Designing a nanobody against an archaeal DUF424 protein

How can a binder grip a surface that is part charged and part oily? This site, on a DUF424 domain-containing protein from an uncultured archaeon, sets a glutamate-rich helix beside nonpolar side chains. Carboxylates need polar partners to replace lost water, while nonpolar groups favor burial. Every structure and effect described here is a prediction, with no binding measurements behind it.

Target sequence: MNKSISRIRCRLHQQGPERVLAAADEDALGKKHAGGGRVLDLAKFAAFYGEETVDEEELEARFAECSSANLVGERAVGVALKMGLAAESQVVRIGEVPHLQLYRPAP

Starting nanobody: DVQLQASGGGSVQAGGSLRLSCVASQNISNINYMGWYRQVPGSQRERVALILGDLKVYAGSVEGRFTISRDNAKNSIYLQMNNLKPEDSAVYYCRAYLGGFYWGQGTQVTVSS

In silico complex, binder last:
């Protein structure tokens, strides 16, 4: 079974006490997504998601290190949904791309 | 490198309880990802319960019945399994992440009707 393991760009941003995990499916980057009066310009904002590539298991571990997350694409959003960190109703689709922002209480 | 040693498996009748333990070779206070997976023959390992920083995450099939906990003083995590069902029968593995994933040896849980 062919499975794409390293197809998620991932970057942890730290600004003081806030740690934001940015993760996006690689095939969603470099594109502008639009729909329903919303725009997500991943050509312009690709640097926010970094250049490091992780698989789905590695992304799971990265959720332990953040206080919030910004996730784009079926794979990245799917990890959070499968882990029960968010409900499907929290996902906003912009064009054909799912976008999910997670907020977790800081200790 | 983190070494993990799981124990506490055994045979129990449906409705019974078991407590699994996993002892780490080092201090776990800085390990933010630790948990339990299980595997039946012919299937992939699946997540059962996970400590994820300040959160605990459970598979839907075990929520309300299983509780994960940690005791940093004993370098251990635990899985309290209540109201066990035959479908809970599996080999249970503990897992941690510290710069990479580490697995413990499995401990067999067998639940008979």
């Amino acid at each position: 079974m062919n499975k794409s393991i390293s197809r998620i760009r991932c970057r942890l941003h730290q600004q003081g006490p806030e740690r934001v995990l940015a993760a996006a499916d690689e095939d969603a980057l470099g594109k502008k997504h639009a729909g329903g009066g919303r725009v997500l310009d991943l050509a312009k904002f690709a640097a926010f998601y970094g250049e490091e590539t992780v698989d789905e298991e590695e992304l799971e571990a990265r959720f332990a290190e953040c206080s919030s997350a910004n996730l784009v694409g079926e794979r990245a959003v799917g990890v959070a949904l499968k882990m029960g960190l968010a409900a499907e109703s929290q996902v906003v689709r912009i064009g054909e791309v799912p976008h999910l922002q997670l907020y977790r209480p800081a200790p | 490198d983190v070494q993990l040693q799981a124990s506490g498996g055994g045979s129990v009748q449906a409705g019974g309880s078991l407590r699994l333990s996993c002892v780490a070779s080092q201090n776990i206070s800085n390990i933010n990802y630790m948990g339990w997976y299980r595997q039946v023959p012919g299937s992939q390992r699946e997540r059962v319960a996970l400590i994820l920083g300040d959160l605990k995450v459970y598979a839907g099939s075990v929520e309300g019945r299983f509780t994960i906990s940690r005791d940093n003083a004993k370098n251990s995590i635990y899985l309290q399994m209540n109201n066990l069902k035959p479908e809970d029968s599996a080999v249970y593995y503990c897992r941690a992440y510290l710069g990479g994933f580490y697995w413990g040896q499995g401990t067999q849980v067998t639940v008979s009707s």

Numbering runs sequentially along each chain, not by an antibody scheme. Every substitution is in the binder, and each round is compared with the current lead, initially the starting nanobody.

What follows from Y to K at position 33 in CDR1, with D to E at position 54 in CDR2? Result: The pair is predicted to impair binding severely. Binder Y33 hydrogen-bonds to target E60 and lies against E60 and A61, whereas D54 only grazes the target. The variant has no reliable pose. Losing the ring is the likelier cause, though the substitutions are not separated.

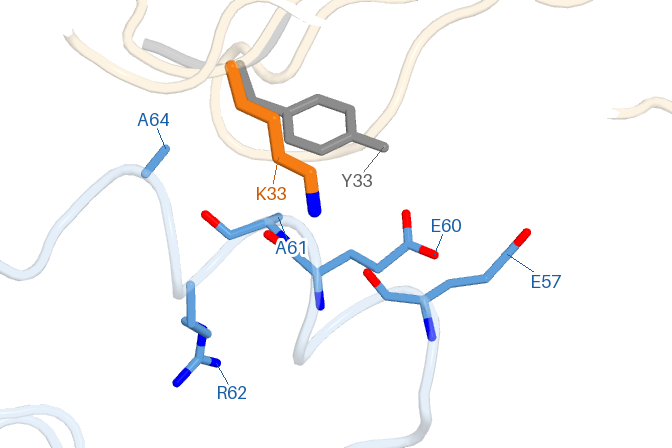
Y to K at position 33, overlaid on the earlier pose near target E60 and A61, with the old side chain gray, the new orange and target residues blue. Here and below, any dashes link polar atoms that lie close in one sampled model; the discussion ignores those that don't recur across predictions.

How does the binder take L to D at position 55 in CDR2, with R to L at position 95 in CDR3? Result: Together they are predicted to impair binding greatly. In the lead, L55 rests on target R104 and R95 forms a salt bridge with target E57. Leucine cannot supply that charge, but either substitution could explain the uncertain pose.

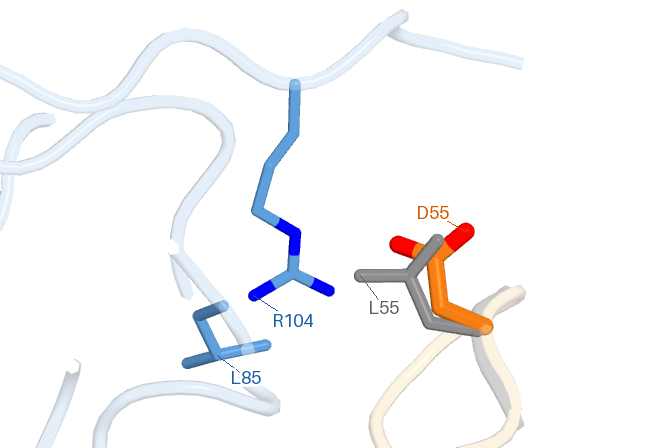
L to D at position 55, overlaid on the earlier pose near target L85 and R104.

What about D to R at position 54 alone? Result: Predicted binding is essentially unchanged, and the lead stays. Aspartate brushes target R104 and P107, and arginine finds no lasting partner, so charge seems to matter little at this edge.

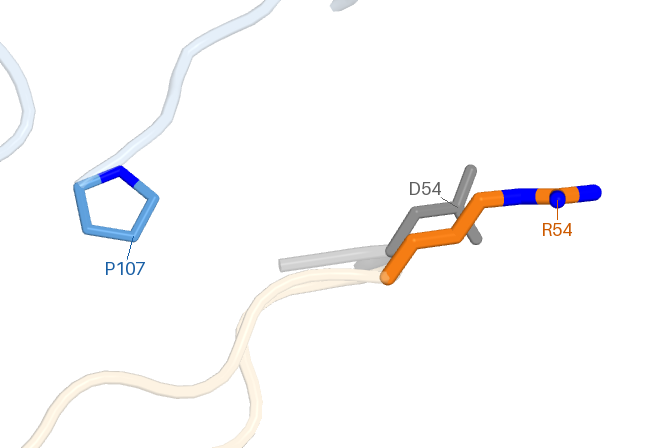
D to R at position 54, with target P107.

What happens in CDR3 with Y to L at position 97 and F to H at position 101? Result: This combination is predicted to impair binding sharply, with no dependable pose. Binder Y97 hydrogen-bonds to target E58 and covers E58 and A61, while F101 lies on target E57 and A61. Leucine lacks the hydroxyl and histidine is smaller and more polar, so both may contribute.

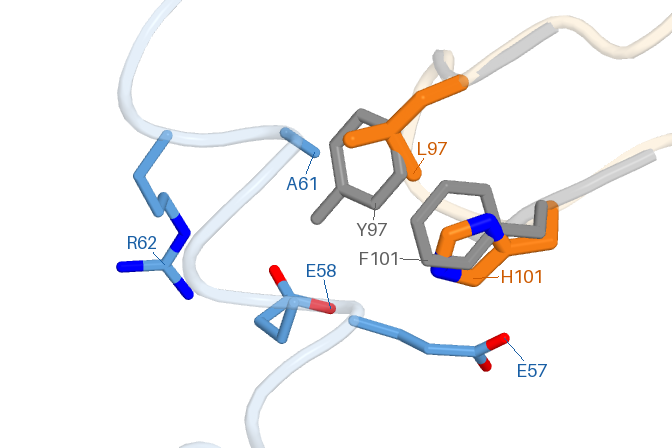
Y to L at position 97 and F to H at position 101, overlaid on the earlier pose near target E57, E58 and A61.

How do L to F at position 52 in CDR2 and L to R at position 98 in CDR3 fare? Result: The pair is predicted to improve binding and becomes the current lead. Phenylalanine keeps leucine's contacts with target F63, A64, M83 and L85, and leans on R104 where the backbone had made a hydrogen bond. Neither residue at 98 holds a steady contact.

Elsewhere, binder Y33 reaches target A64 and Y97 gains a hydrogen bond and packing with target R62, while binder N32 and L55 release target E65 and R104, respectively. The larger ring plausibly suits the nonpolar patch, but the credit belongs to the pair.

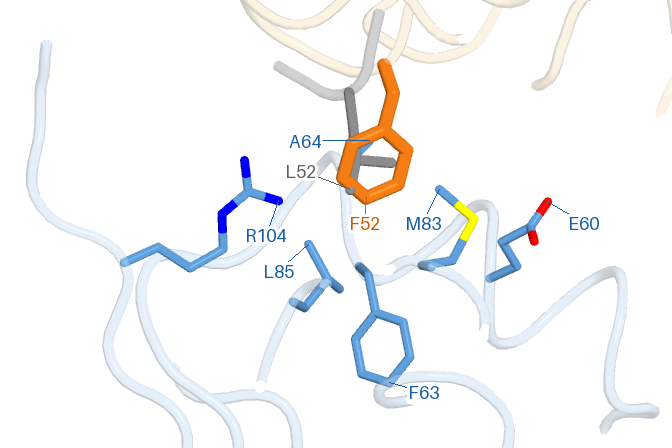
L to F at position 52, with target F63, A64, M83 and L85.

What does Y to R at position 97 do? Result: It is predicted to impair binding heavily. Tyrosine hydrogen-bonds to both target E58 and R62 and packs across them and A61. Arginine yields no credible pose: it might pair with the glutamate, but it lacks the ring and could repel R62.

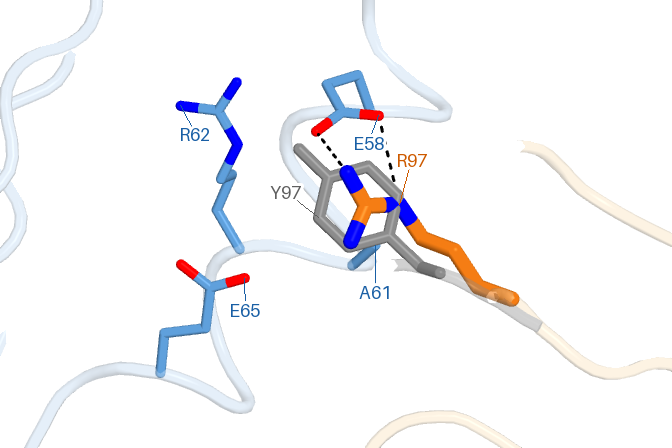
Y to R at position 97, with target E58, A61 and R62.

And Y to N at position 33? Result: This single substitution is predicted to impair binding drastically, leaving the pose unresolved. Asparagine can donate a hydrogen bond, but is probably too short to reach target E60 while covering A61 and A64 as tyrosine does.

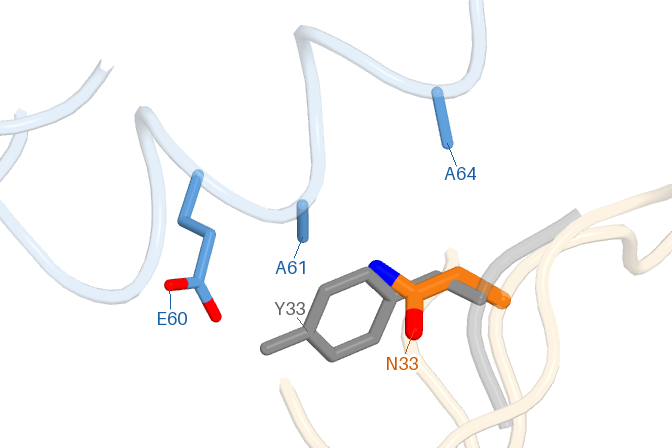
Y to N at position 33, overlaid on the earlier pose near target E60, A61 and A64.

What comes of D to N at position 54? Result: The amide is predicted to improve binding, and this design takes the lead. Both side chains merely skim target P107. Meanwhile binder F52 gains target P105 and A106, and the backbone of binder G99 hydrogen-bonds to target E65. Since arginine brought no gain, removing negative charge is an incomplete explanation; the loop may settle differently.

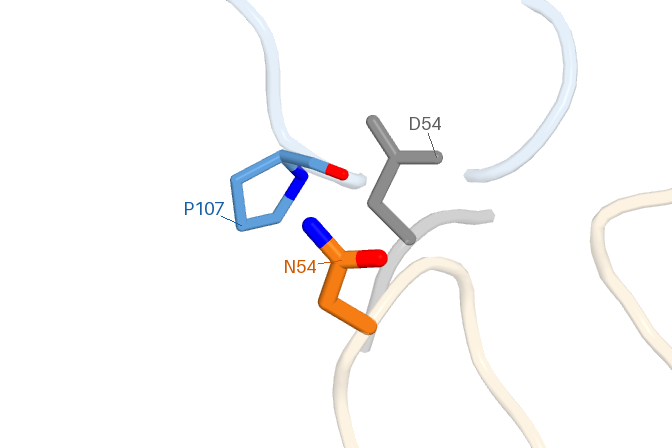
D to N at position 54, with target P107.

How does Y to I at position 33 work with R to N at position 98? Result: The two are predicted to impair binding markedly, and no trustworthy pose emerges. Isoleucine cannot replace tyrosine's hydrogen bond to target E60. Binder R98 only grazes target E65, making position 33 the stronger suspect.

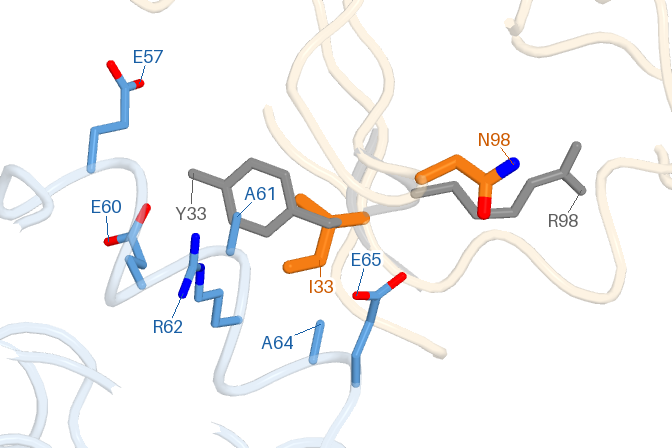
Y to I at position 33 and R to N at position 98, overlaid on the earlier pose near target E60, A61 and E65.

What of Y to Q at position 33 with F to W at position 101? Result: Again the pair is predicted to impair binding severely. Glutamine offers no ring to cover target A61 and A64, and tryptophan may crowd F101's place on target E57, E58 and A61. With the pose uncertain and both changed, tryptophan's own effect is unknown.

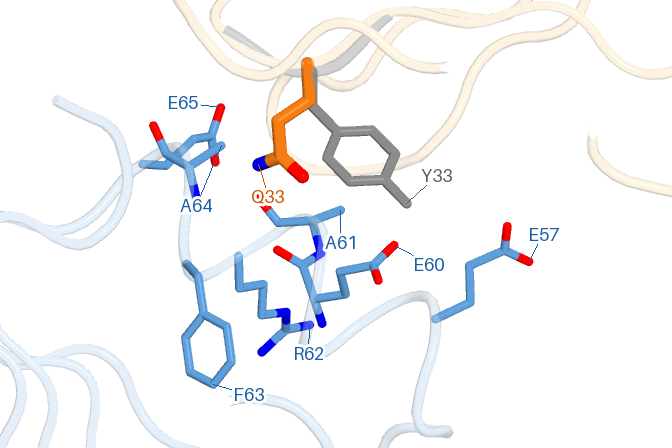
Y to Q at position 33, overlaid on the earlier pose near target E60, A61 and A64.

What is the effect of R to G at position 95? Result: Glycine is predicted to impair binding greatly, with no settled pose. It removes the salt bridge to target E57 and may also loosen the base of CDR3.

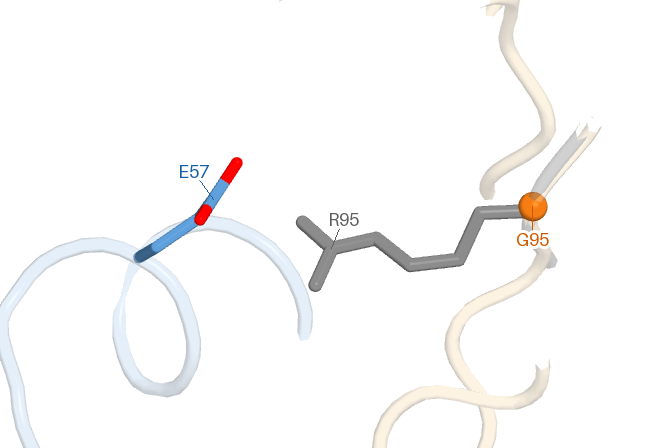
R to G at position 95, with target E57.

How does CDR2 respond to L to Y at position 50 and N to R at position 54? Result: These substitutions are predicted to impair binding, though less drastically. Leucine lightly touches target E60 and M83, and tyrosine only E60. Position 54 still skims target P107. Such faint contacts do not explain the decline.

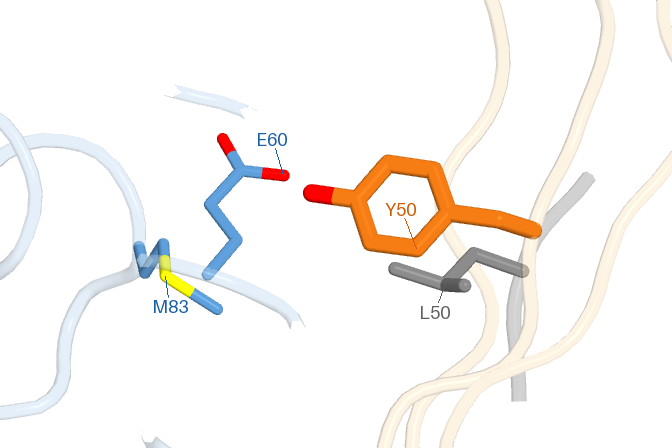
L to Y at position 50, with target E60 and M83.

And L to P at position 50? Result: Proline is predicted to impair binding sharply, leaving no reliable pose. Leucine's slight contact with target E60 and M83 hardly accounts for that. Proline restricts the backbone and lacks an amide hydrogen, so it may distort the strand leading to binder F52.

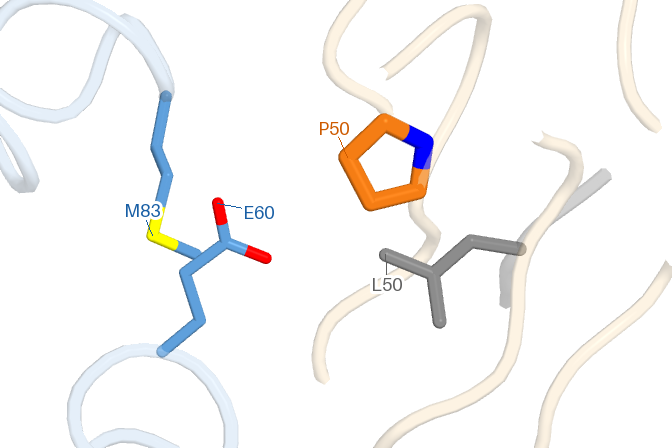
L to P at position 50, with target E60 and M83.

What follows from Y to L at position 33 with F to R at position 101? Result: The variant is predicted to impair binding heavily and has no convincing pose. Both rings that lie on target A61 are gone, as is the hydroxyl for target E60. Any attraction between arginine and target E57 or E58 apparently cannot compensate.

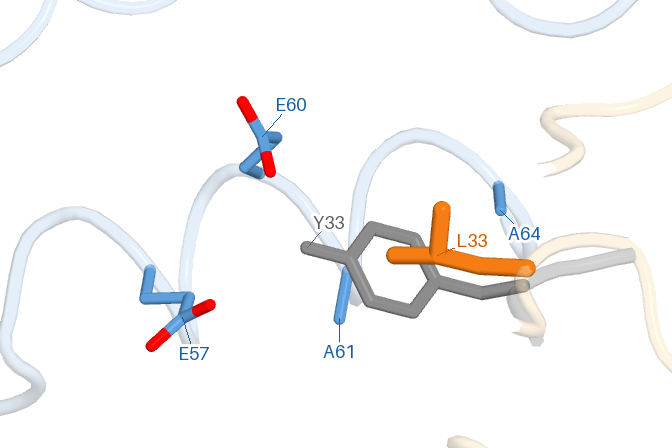
Y to L at position 33, overlaid on the earlier pose near target E60, A61 and A64.

What about F to M at position 52 with R to G at position 95? Result: This pairing is predicted to impair binding severely, again without a dependable pose. Flexible methionine replaces the ring on the target's nonpolar patch, and the bridge to target E57 is removed. Glycine alone already causes a large predicted loss, so methionine cannot be judged.

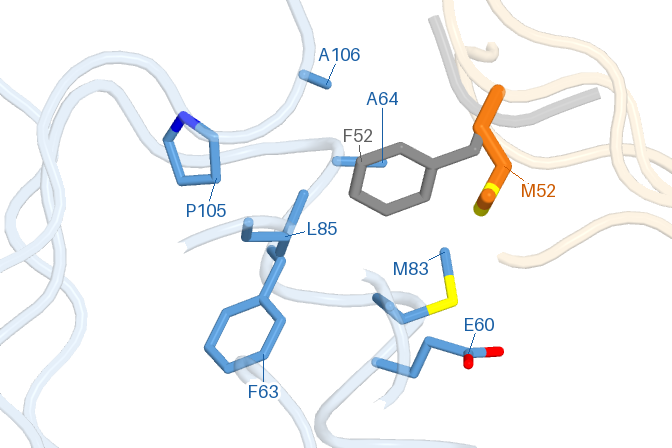
F to M at position 52, overlaid on the earlier pose near target F63, M83 and L85.

What does V to K at position 57 in CDR2 do? Result: Lysine is predicted to improve binding, giving a new lead. Valine scarcely reaches target M83. Lysine lies along it and hydrogen-bonds to its backbone, suggesting that a long carbon chain with a donor at its tip suits this spot.

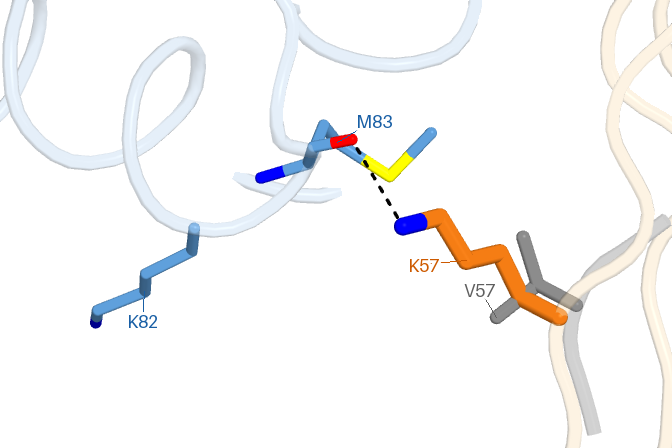
V to K at position 57, with target K82 and M83.

How do F to V at position 52 and R to N at position 98 fare? Result: They are predicted to impair binding greatly. Of phenylalanine's target partners, F63, A64, M83, L85, P105 and A106, valine keeps only M83. Position 98 loses its glancing touch on target E65. Binder Y33 also loses its bond to target E60 and contact with A64, and binder K57 its bond to target M83. An underfilled patch is the likely cause, though valine is not tested alone.

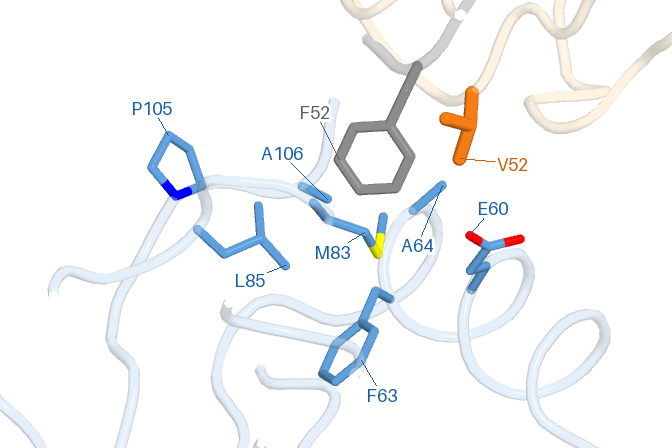
F to V at position 52, with target F63, A64, M83 and L85.

What happens with Y to N at position 97? Result: Asparagine is predicted to impair binding drastically, and the pose becomes uncertain. Tyrosine hydrogen-bonds to target E58 and R62 while spanning them, A61 and E65. A short amide probably cannot do both jobs.

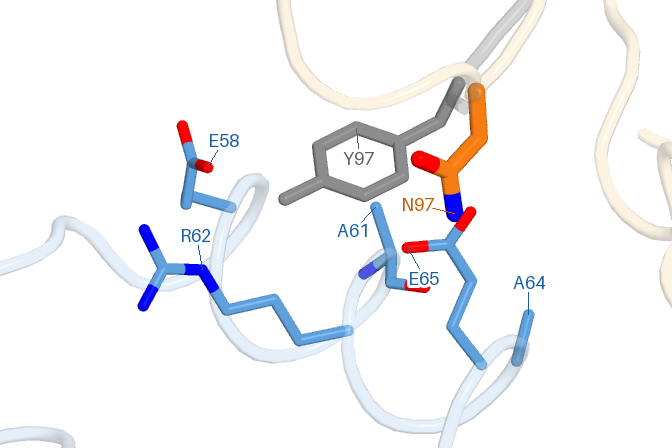
Y to N at position 97, overlaid on the earlier pose near target E58, A61, R62 and E65.

The best design overall carries L to F at position 52, D to N at position 54, V to K at position 57 and L to R at position 98. Its modelled interface is confident, and its predicted binding is far better than the starting nanobody's.

Final nanobody: DVQLQASGGGSVQAGGSLRLSCVASQNISNINYMGWYRQVPGSQRERVALIFGNLKKYAGSVEGRFTISRDNAKNSIYLQMNNLKPEDSAVYYCRAYRGGFYWGQGTQVTVSS

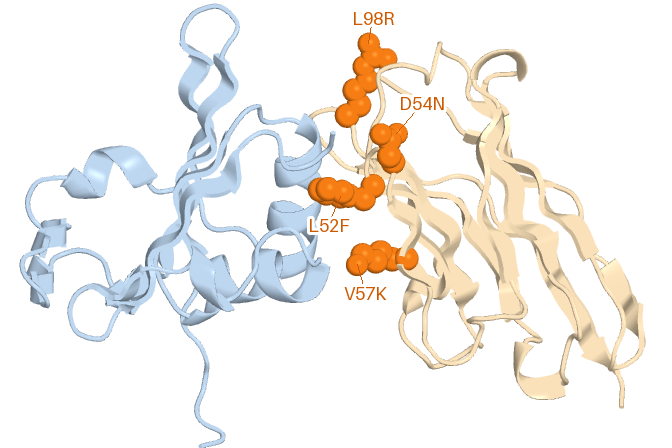
The final complex, with the target pale blue, the binder pale orange and side chains that differ from the start as orange spheres.

For this target, the predictions favor tyrosines at binder positions 33 and 97, with rings on the helix around target A61 and hydroxyls available to E60, E58 and R62. They favor arginine at 95 for target E57, supported in the final model by binder Y37 and by R47, which bridges to both E57 and E60. Binder F101 also covers the helix, though it is never varied alone.

On the nonpolar side, the predictions favor a large hydrophobic residue such as phenylalanine at binder position 52, lysine at 57 to reach target M83, and asparagine at the peripheral position 54. They argue against proline at 50, against giving up R95, and against trading either key tyrosine for a short or charged side chain, however acidic the helix looks.